# A minibinder for a Flavobacteriales NADPH-dependent oxidoreductase

The binder covered a surface formed by a helix, neighboring strands and loops of an NADPH-dependent oxidoreductase from a Flavobacteriales bacterium, where acidic side chains lay among nonpolar ones. All structures and effects described here came from computation, not from experiment.

Target sequence: MRIVAKRILAIGTTNQRISINKQLVDFASSLLNESESERIDMIPYDLPIFSADRHDEEGVPEQVIGFRGIMSEYDGFIVSLAEHNGSYTAVFKNLIDWISVLEGKVWQQKPVLLLSTSPGPRGACTVLGIAENYFPHMGARVTGSFSLASFHEHFDEKEGITDNEKLTELKEKIAEFESAVLGS

Starting 72-residue binder: QEPLTIKQAYKKAMVEIFRIMFRMGDDPELKKELREKLAELREMFKSGDPEEQNDPNVRKLLSEEFEDYLKN

Structure prediction before any mutation:
């Protein structure tokens, strides 16, 4: 009997083509042992700012319907959070605000591993804390979280995380996440 | 099952286009598929009524600026 591999969607929560969050989520995904992963562009086209008036008058943008449809094809999510002004990036928050008006929970009761990183010593800890507390209300089974402070000192483009303690920590978080996905 | 209305067909086509765009990057096969889907949308646009032809998302996807983006 052939078992179909579980599918993981990797999201770097920025609209920049090159970002440390995309690098971190790609590296974290490479540590999966029994699942397949794909990273996609979160916002390939301008998404109007959510408002109740816009929703009432124009409905939900087709871009949002498409993104939610893609999310439904996956068994779990690895999300790397960029921090802008102590919170989510505007583009990520806007996407989530639009998805939240559709039927069902944003994260569909699926496992989510939360990551964060920054060039400085805080490792985007504020937005990570916000997400840890609120993602479960949006239907996420948060299996763990991981922060990499001082990205450029502890991450090599070819080798990944170079701090052995942080690498061991991430491997443990990935193992816990993958166990939750496989057990679903 | 009933055939899709023109508005429903429009929405379906736009959703399909965005699903490709989320995954496209620089992949030449996906860029080709996107161009084919945009051609289908353009054919639908020719016969659409004014409300559909004024949809800003449709106009931007069919714009000369976006077409140039896809060629690069």
């Amino acid at each position: 009997m052939r078992i179909v591999a579980k599918r993981i969607l990797a999201i770097g929560t920025t609209n920049q083509r090159i970002s440390i969050n995309k690098q971190l989520v790609d590296f974290a995904s490479s540590l999966l042992n029994e699942s397949e992963s794909e990273r996609i562009d979160m916002i390939p086209y301008d998404l109007p700012i959510f408002s109740a008036d816009r929703h009432d008058e124009e409905g939900v943008p087709e871009q949002v319907i498409g993104f939610r449809g893609i999310m439904s094809e996956y068994d779990g999510f690895i999300v790397s959070l960029a921090e802008h002004n102590g919170s989510y990036t505007a583009v990520f928050k806007n996407l989530i605000d639009w998805i939240s008006v559709l039927e069902g929970k944003v994260w569909q009761q699926k496992p989510v591993l939360l990551l964060s990183t920054s060039p400085g010593p805080r490792g985007a800890c504020t937005v990570l804390g916000i997400a840890e507390n609120y993602f479960p209300h949006m239907g996420a089974r948060v299996t763990g979280s991981f922060s990499l402070a001082s990205f450029h000192e502890h991450f090599d483009e070819k080798e990944g995380i170079t701090d052995n303690e942080k690498l061991t920590e991430l491997k443990e978080k990935i193992a816990e996440f993958e166990s939750a996905v496989l057990g679903s | 099952q009933e055939p899709l209305t023109i508005k429903q067909a429009y929405k379906k086509a736009m959703v399909e286009i965005f699903r490709i765009m989320f995954r496209m990057g620089d992949d030449p096969e996906l860029k080709k598929e996107l161009r084919e889907k945009l051609a289908e949308l353009r054919e639908m646009f020719k016969s659409g009524d004014p409300e559909e032809q004024n949809d800003p998302n449709v106009r931007k996807l069919l714009s000369e600026e976006f077409e140039d983006y896809l060629k690069n």

Replacements were always made in the binder, and each variant was compared with the current lead, initially the starting design.

## 1. Positions 11 and 60

Changing K to Y at position 11 and K to M at position 60 ranked far worse, leaving no reliable model of the complex. Binder K11, in helix 1, had rested against target E62, while K60, in helix 4, touched target Y45 and formed a salt bridge with D46. Removing positive charge beside these acids may have been costly.

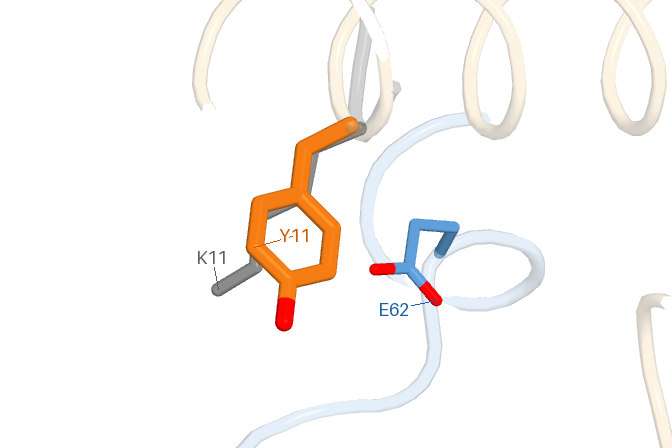
K to Y at position 11, overlaid on the earlier pose near target E62, with the old side chain gray, the new one orange and target residues blue. Each close-up shows one of several predicted models, with close polar atoms joined by dashes; only those that persist from model to model count as bonds in the text.

## 2. Positions 19 and 30

R to K at position 19 with L to R at position 30 was predicted to improve binding, and the variant became the current lead. In helix 1, the lysine kept the arginine's contact with target I70 and salt bridge to E73, and also reached G66. In helix 2, where leucine had made no lasting contact, R30 paired with target E38. Binder K11 also gained a salt bridge to target E62. Better charge pairing plausibly helped, though neither replacement was tested alone.

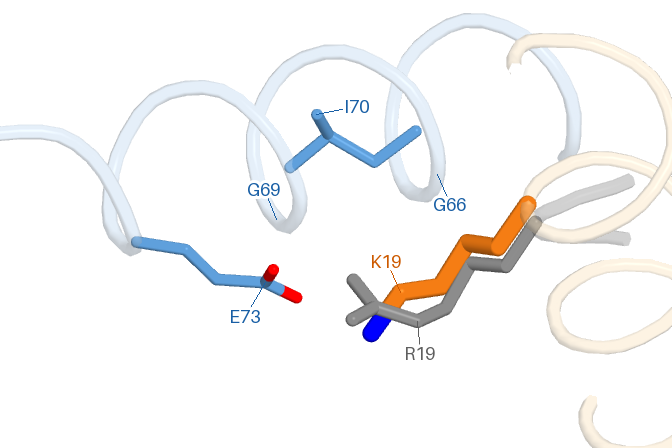
R to K at position 19, with target G66, G69, I70 and E73.

## 3. Positions 23 and 66

The combination of R to Y at position 23 and F to E at position 66 was computed to be strongly unfavorable, and no dependable binding mode emerged. Binder R23, in a loop, had touched target E38 and I70, paired with E73 and hydrogen-bonded to Y74. Binder F66, in helix 5, had leaned on target Y45. Losing either the charge or the aromatic contact could explain the result.

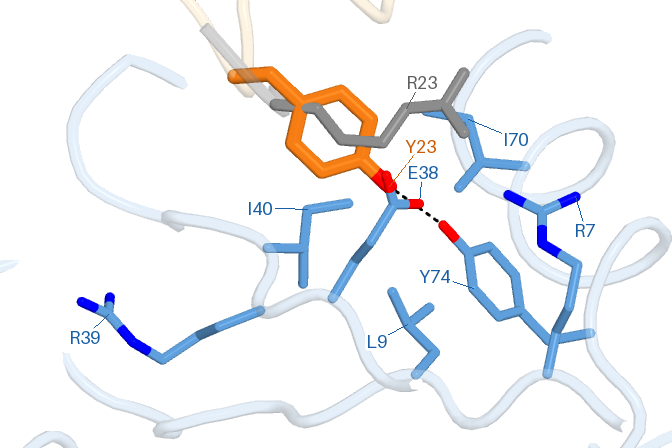
R to Y at position 23, with target R7, E38, I70 and Y74 among the residues shown.

## 4. Positions 21 and 22

A variant with M to V at position 21 and F to G at position 22 ranked better and took over as the current lead. In this binder loop, valine kept methionine's contact with target P44 but not Y45. Glycine gave up phenylalanine's extensive packing, including that with target I40, F67 and I70, yet retained the backbone hydrogen bond to D41.

Binder G22 and F18 both gained backbone hydrogen bonds to target Y45, while binder K19 lost its hold on target I70 and E73. Smaller side chains may have made room for Y45 to reach the binder backbone.

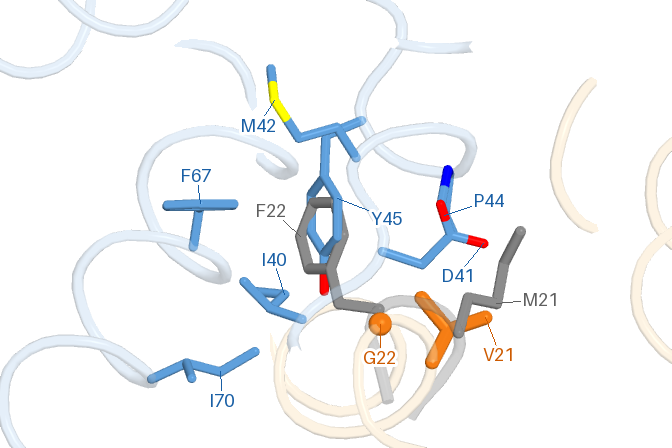
F to G at position 22 and M to V at position 21, with target D41, P44, Y45, F67 and I70.

## 5. Positions 57 and 60

Replacing N with R at position 57 and K with N at position 60 was predicted to impair binding severely. In helix 4, N57 had hydrogen-bonded to target E62 and Q63, whereas K60 by now only grazed D46 and Q63. Neither new residue engaged the target. Binder K11 also lost its salt bridge, and binder Y69 its contact with target D41. Arginine may have been too long to reproduce asparagine's bonds.

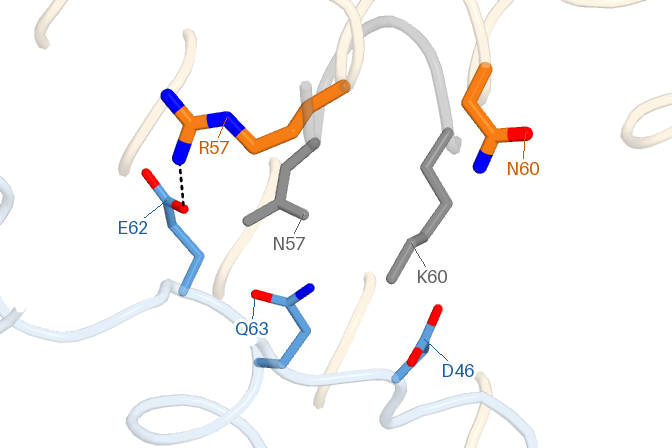
N to R at position 57 and K to N at position 60, with target D46, E62 and Q63.

## 6. Positions 15 and 21

With V to A at both positions 15 and 21, the design ranked far worse and could not be placed reliably. Binder V15, in helix 1, had nestled against target E62 and I65, and V21 against P44. Alanine's methyl group was probably too small at one or both sites.

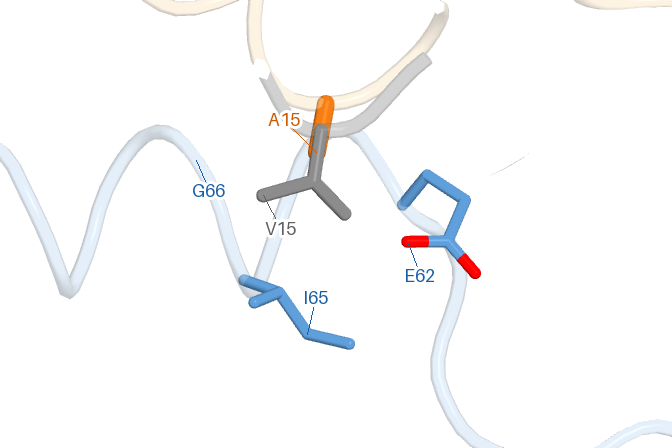
V to A at position 15, with target E62, I65 and G66.

## 7. Positions 21 and 22

V to I at position 21 plus G to F at position 22 was predicted to diminish binding. Isoleucine lost valine's contact with target P44 and merely brushed I43. The restored phenylalanine again met target I40, Q63, F67 and I70, but the backbone hydrogen bonds from binder positions 18 and 22 to target Y45 disappeared. This mirrored variant 4, suggesting that those bonds were worth more than the bulky packing.

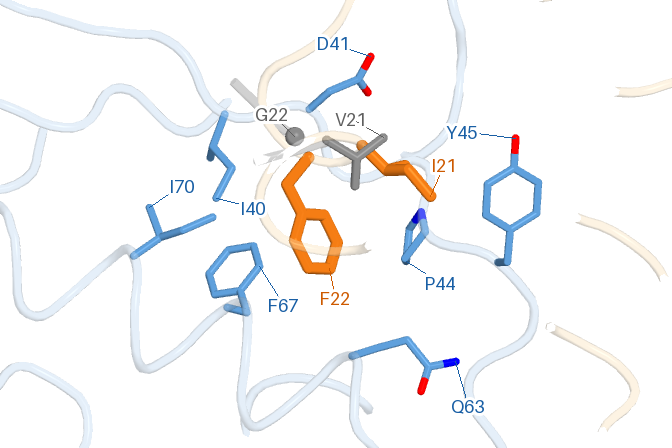
G to F at position 22 and V to I at position 21, with target D41, P44, Y45, F67 and I70.

## 8. Positions 14 and 23

Introducing M to H at position 14 and R to K at position 23 was computed to be highly unfavorable, with the binder's placement left uncertain. Binder M14, in helix 1, had lain against target E62. Lysine preserved the charge at position 23, but perhaps could not bond to target E73 and Y74 together as arginine's broad guanidinium group had. The histidine could equally have been responsible.

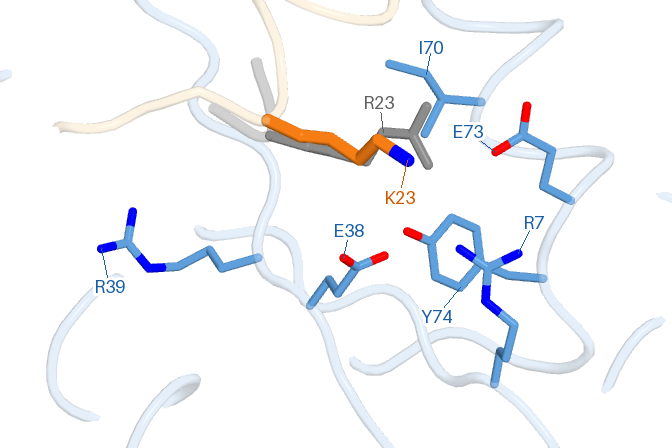
R to K at position 23, with target R7, E38, I70, E73 and Y74.

## 9. Positions 23 and 30

R to H at position 23 alongside R to Y at position 30 ranked far worse, yielding no credible complex. The binder's arginines had formed salt bridges with target E73 and E38, respectively. Both lay near the positive target R7, but any relief from that repulsion apparently did not repay their removal.

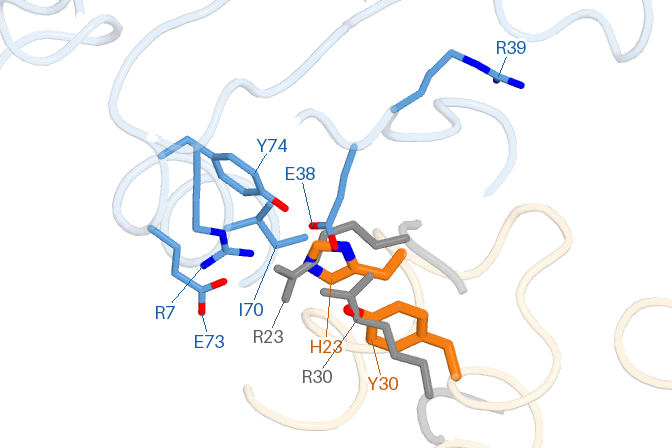
R to H at position 23 and R to Y at position 30, with target R7, E38, E73 and Y74.

## 10. Positions 14 and 19

Predicted binding diminished sharply with M to Y at position 14 and K to E at position 19, and the binding mode was unresolved. Binder M14 had contacted target E62, and K19 target G66. A rigid ring may have fitted less well than flexible methionine, or the glutamate may have been repelled by the acidic surface.

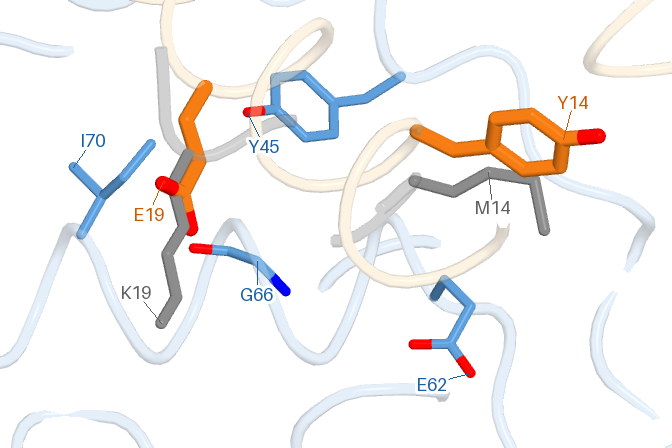
M to Y at position 14 and K to E at position 19, with target Y45, E62, G66 and I70.

## 11. Positions 15 and 69

Pairing V to L at position 15 with Y to R at position 69 was predicted to impair binding greatly, and no trustworthy arrangement was found. Binder Y69, in helix 5, had hydrogen-bonded to target D41 while covering I43 and P44, a dual role that arginine might fill poorly. Leucine may also have crowded valine's place beside target E62 and I65.

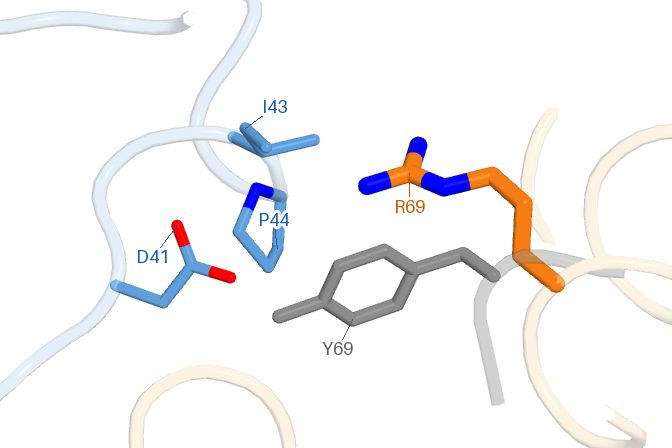
Y to R at position 69, with target D41, I43 and P44.

## 12. Positions 11 and 18

The variant carrying K to P at position 11 and F to A at position 18 ranked far worse and lacked a well-defined interface. Binder K11 had paired with target E62 and hydrogen-bonded to the V60 backbone, while F18 had lain against target Y45, E62 and Q63. Proline could have distorted helix 1, and alanine probably left a gap.

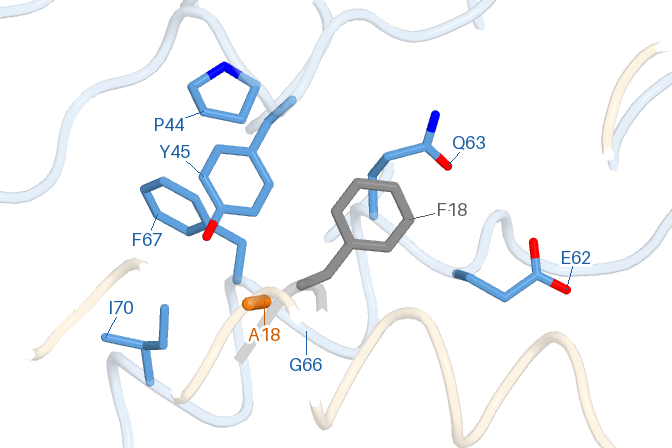
F to A at position 18, overlaid on the earlier pose, with target Y45, E62 and Q63 among the residues shown.

## 13. Positions 19 and 23

K to E at position 19 combined with R to Y at position 23 was computed to be very unfavorable, again without a reliable complex. Binder K19 had touched target G66, and R23 had engaged I70, E73 and Y74. The pair removed positive charge and added negative charge near target E73, which probably worked against association.

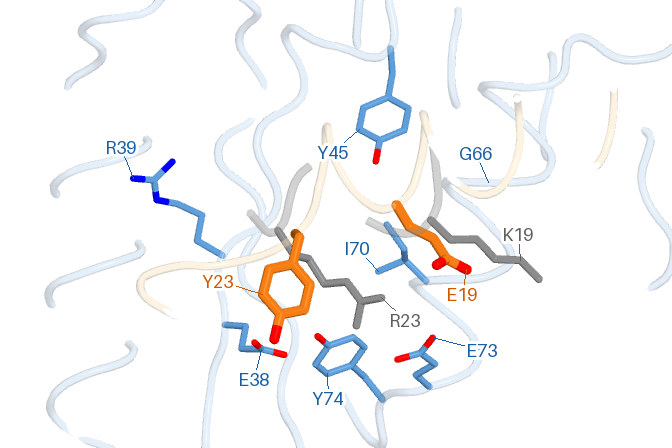
K to E at position 19 and R to Y at position 23, overlaid on the earlier pose, with target G66, I70, E73 and Y74.

## 14. Positions 60 and 68

K to Y at position 60 with D to E at position 68 was predicted to boost binding, making this variant the current lead. Position 60 traded glancing contacts with target D46 and Q63 for equally light ones with I43 and P44. Position 68, in helix 5, made no sustained contact before or after. These contacts did not explain the gain, but lysine was evidently dispensable at position 60.

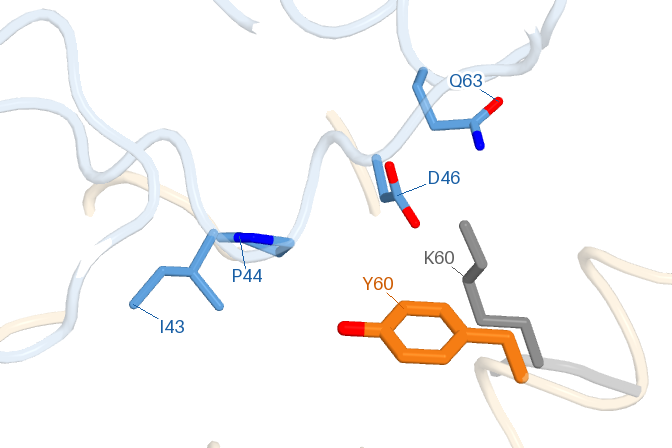
K to Y at position 60, with target I43, P44, D46 and Q63.

## 15. Positions 32 and 48

Changing K to A at position 32 and G to A at position 48 ranked worse. Neither the helix 2 site nor the loop site had a persistent contact in either design, so the interface offered no explanation.

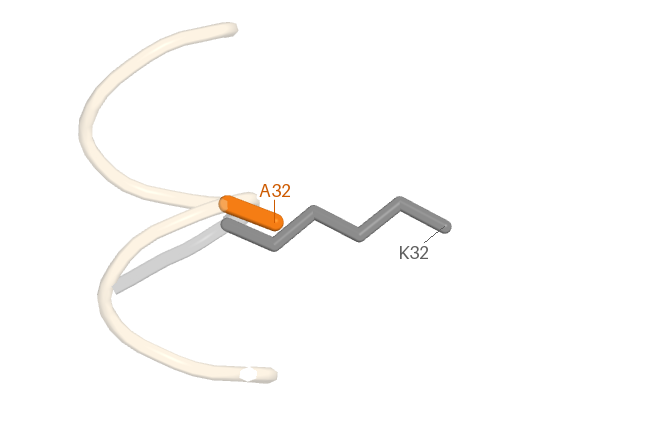
K to A at position 32, with no target residue close enough to be drawn.

## 16. Positions 26 and 48

D to N at position 26 together with G to A at position 48 was computed to be unfavorable. Neither loop position engaged the target before or after, and binder D55 no longer sat near the like-charged target E62, which should not have hurt. Since variant 15 shared the alanine, the binder's loop may have needed glycine's flexibility at position 48.

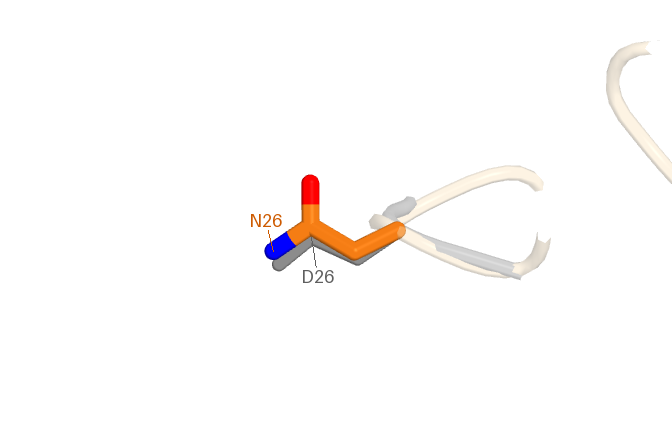
D to N at position 26, with no target residue close enough to be drawn.

## What the predictions favored

Variant 14 was the best overall, ranking far better than the start with a confidently modelled interface. It carried the replacements from variants 2, 4 and 14: K19, V21, G22, R30, Y60 and E68.

Final binder: QEPLTIKQAYKKAMVEIFKIVGRMGDDPERKKELREKLAELREMFKSGDPEEQNDPNVRYLLSEEFEEYLKN

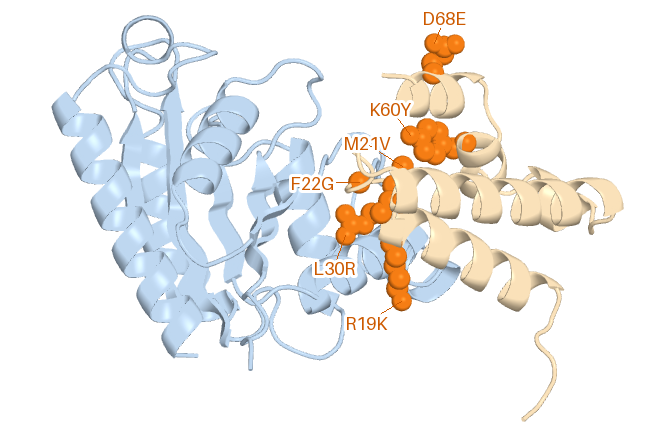
The final complex, with the target pale blue, the binder pale orange and side chains that differ from the start as orange spheres.

Because replacements came in pairs, individual preferences remained inferences. The predictions favored positive binder residues facing the target's acids: K11 at E62, R23 at E73 and Y74, and R30 at E38. They favored nonpolar M14, V15 and F18 against the target helix around E62, with the short, polar N57 bonding to target E62 and Q63. Along the target loop from D41 to Y45, the preferred binder offered a compact V21, a G22 whose backbone could hydrogen-bond, and an aromatic Y69 with a hydroxyl for D41.

The predictions disfavored variants that replaced binder R23, even with lysine, put an acid at position 19, resized V15, put rings at position 14, restored bulk at position 22 or gave up G48.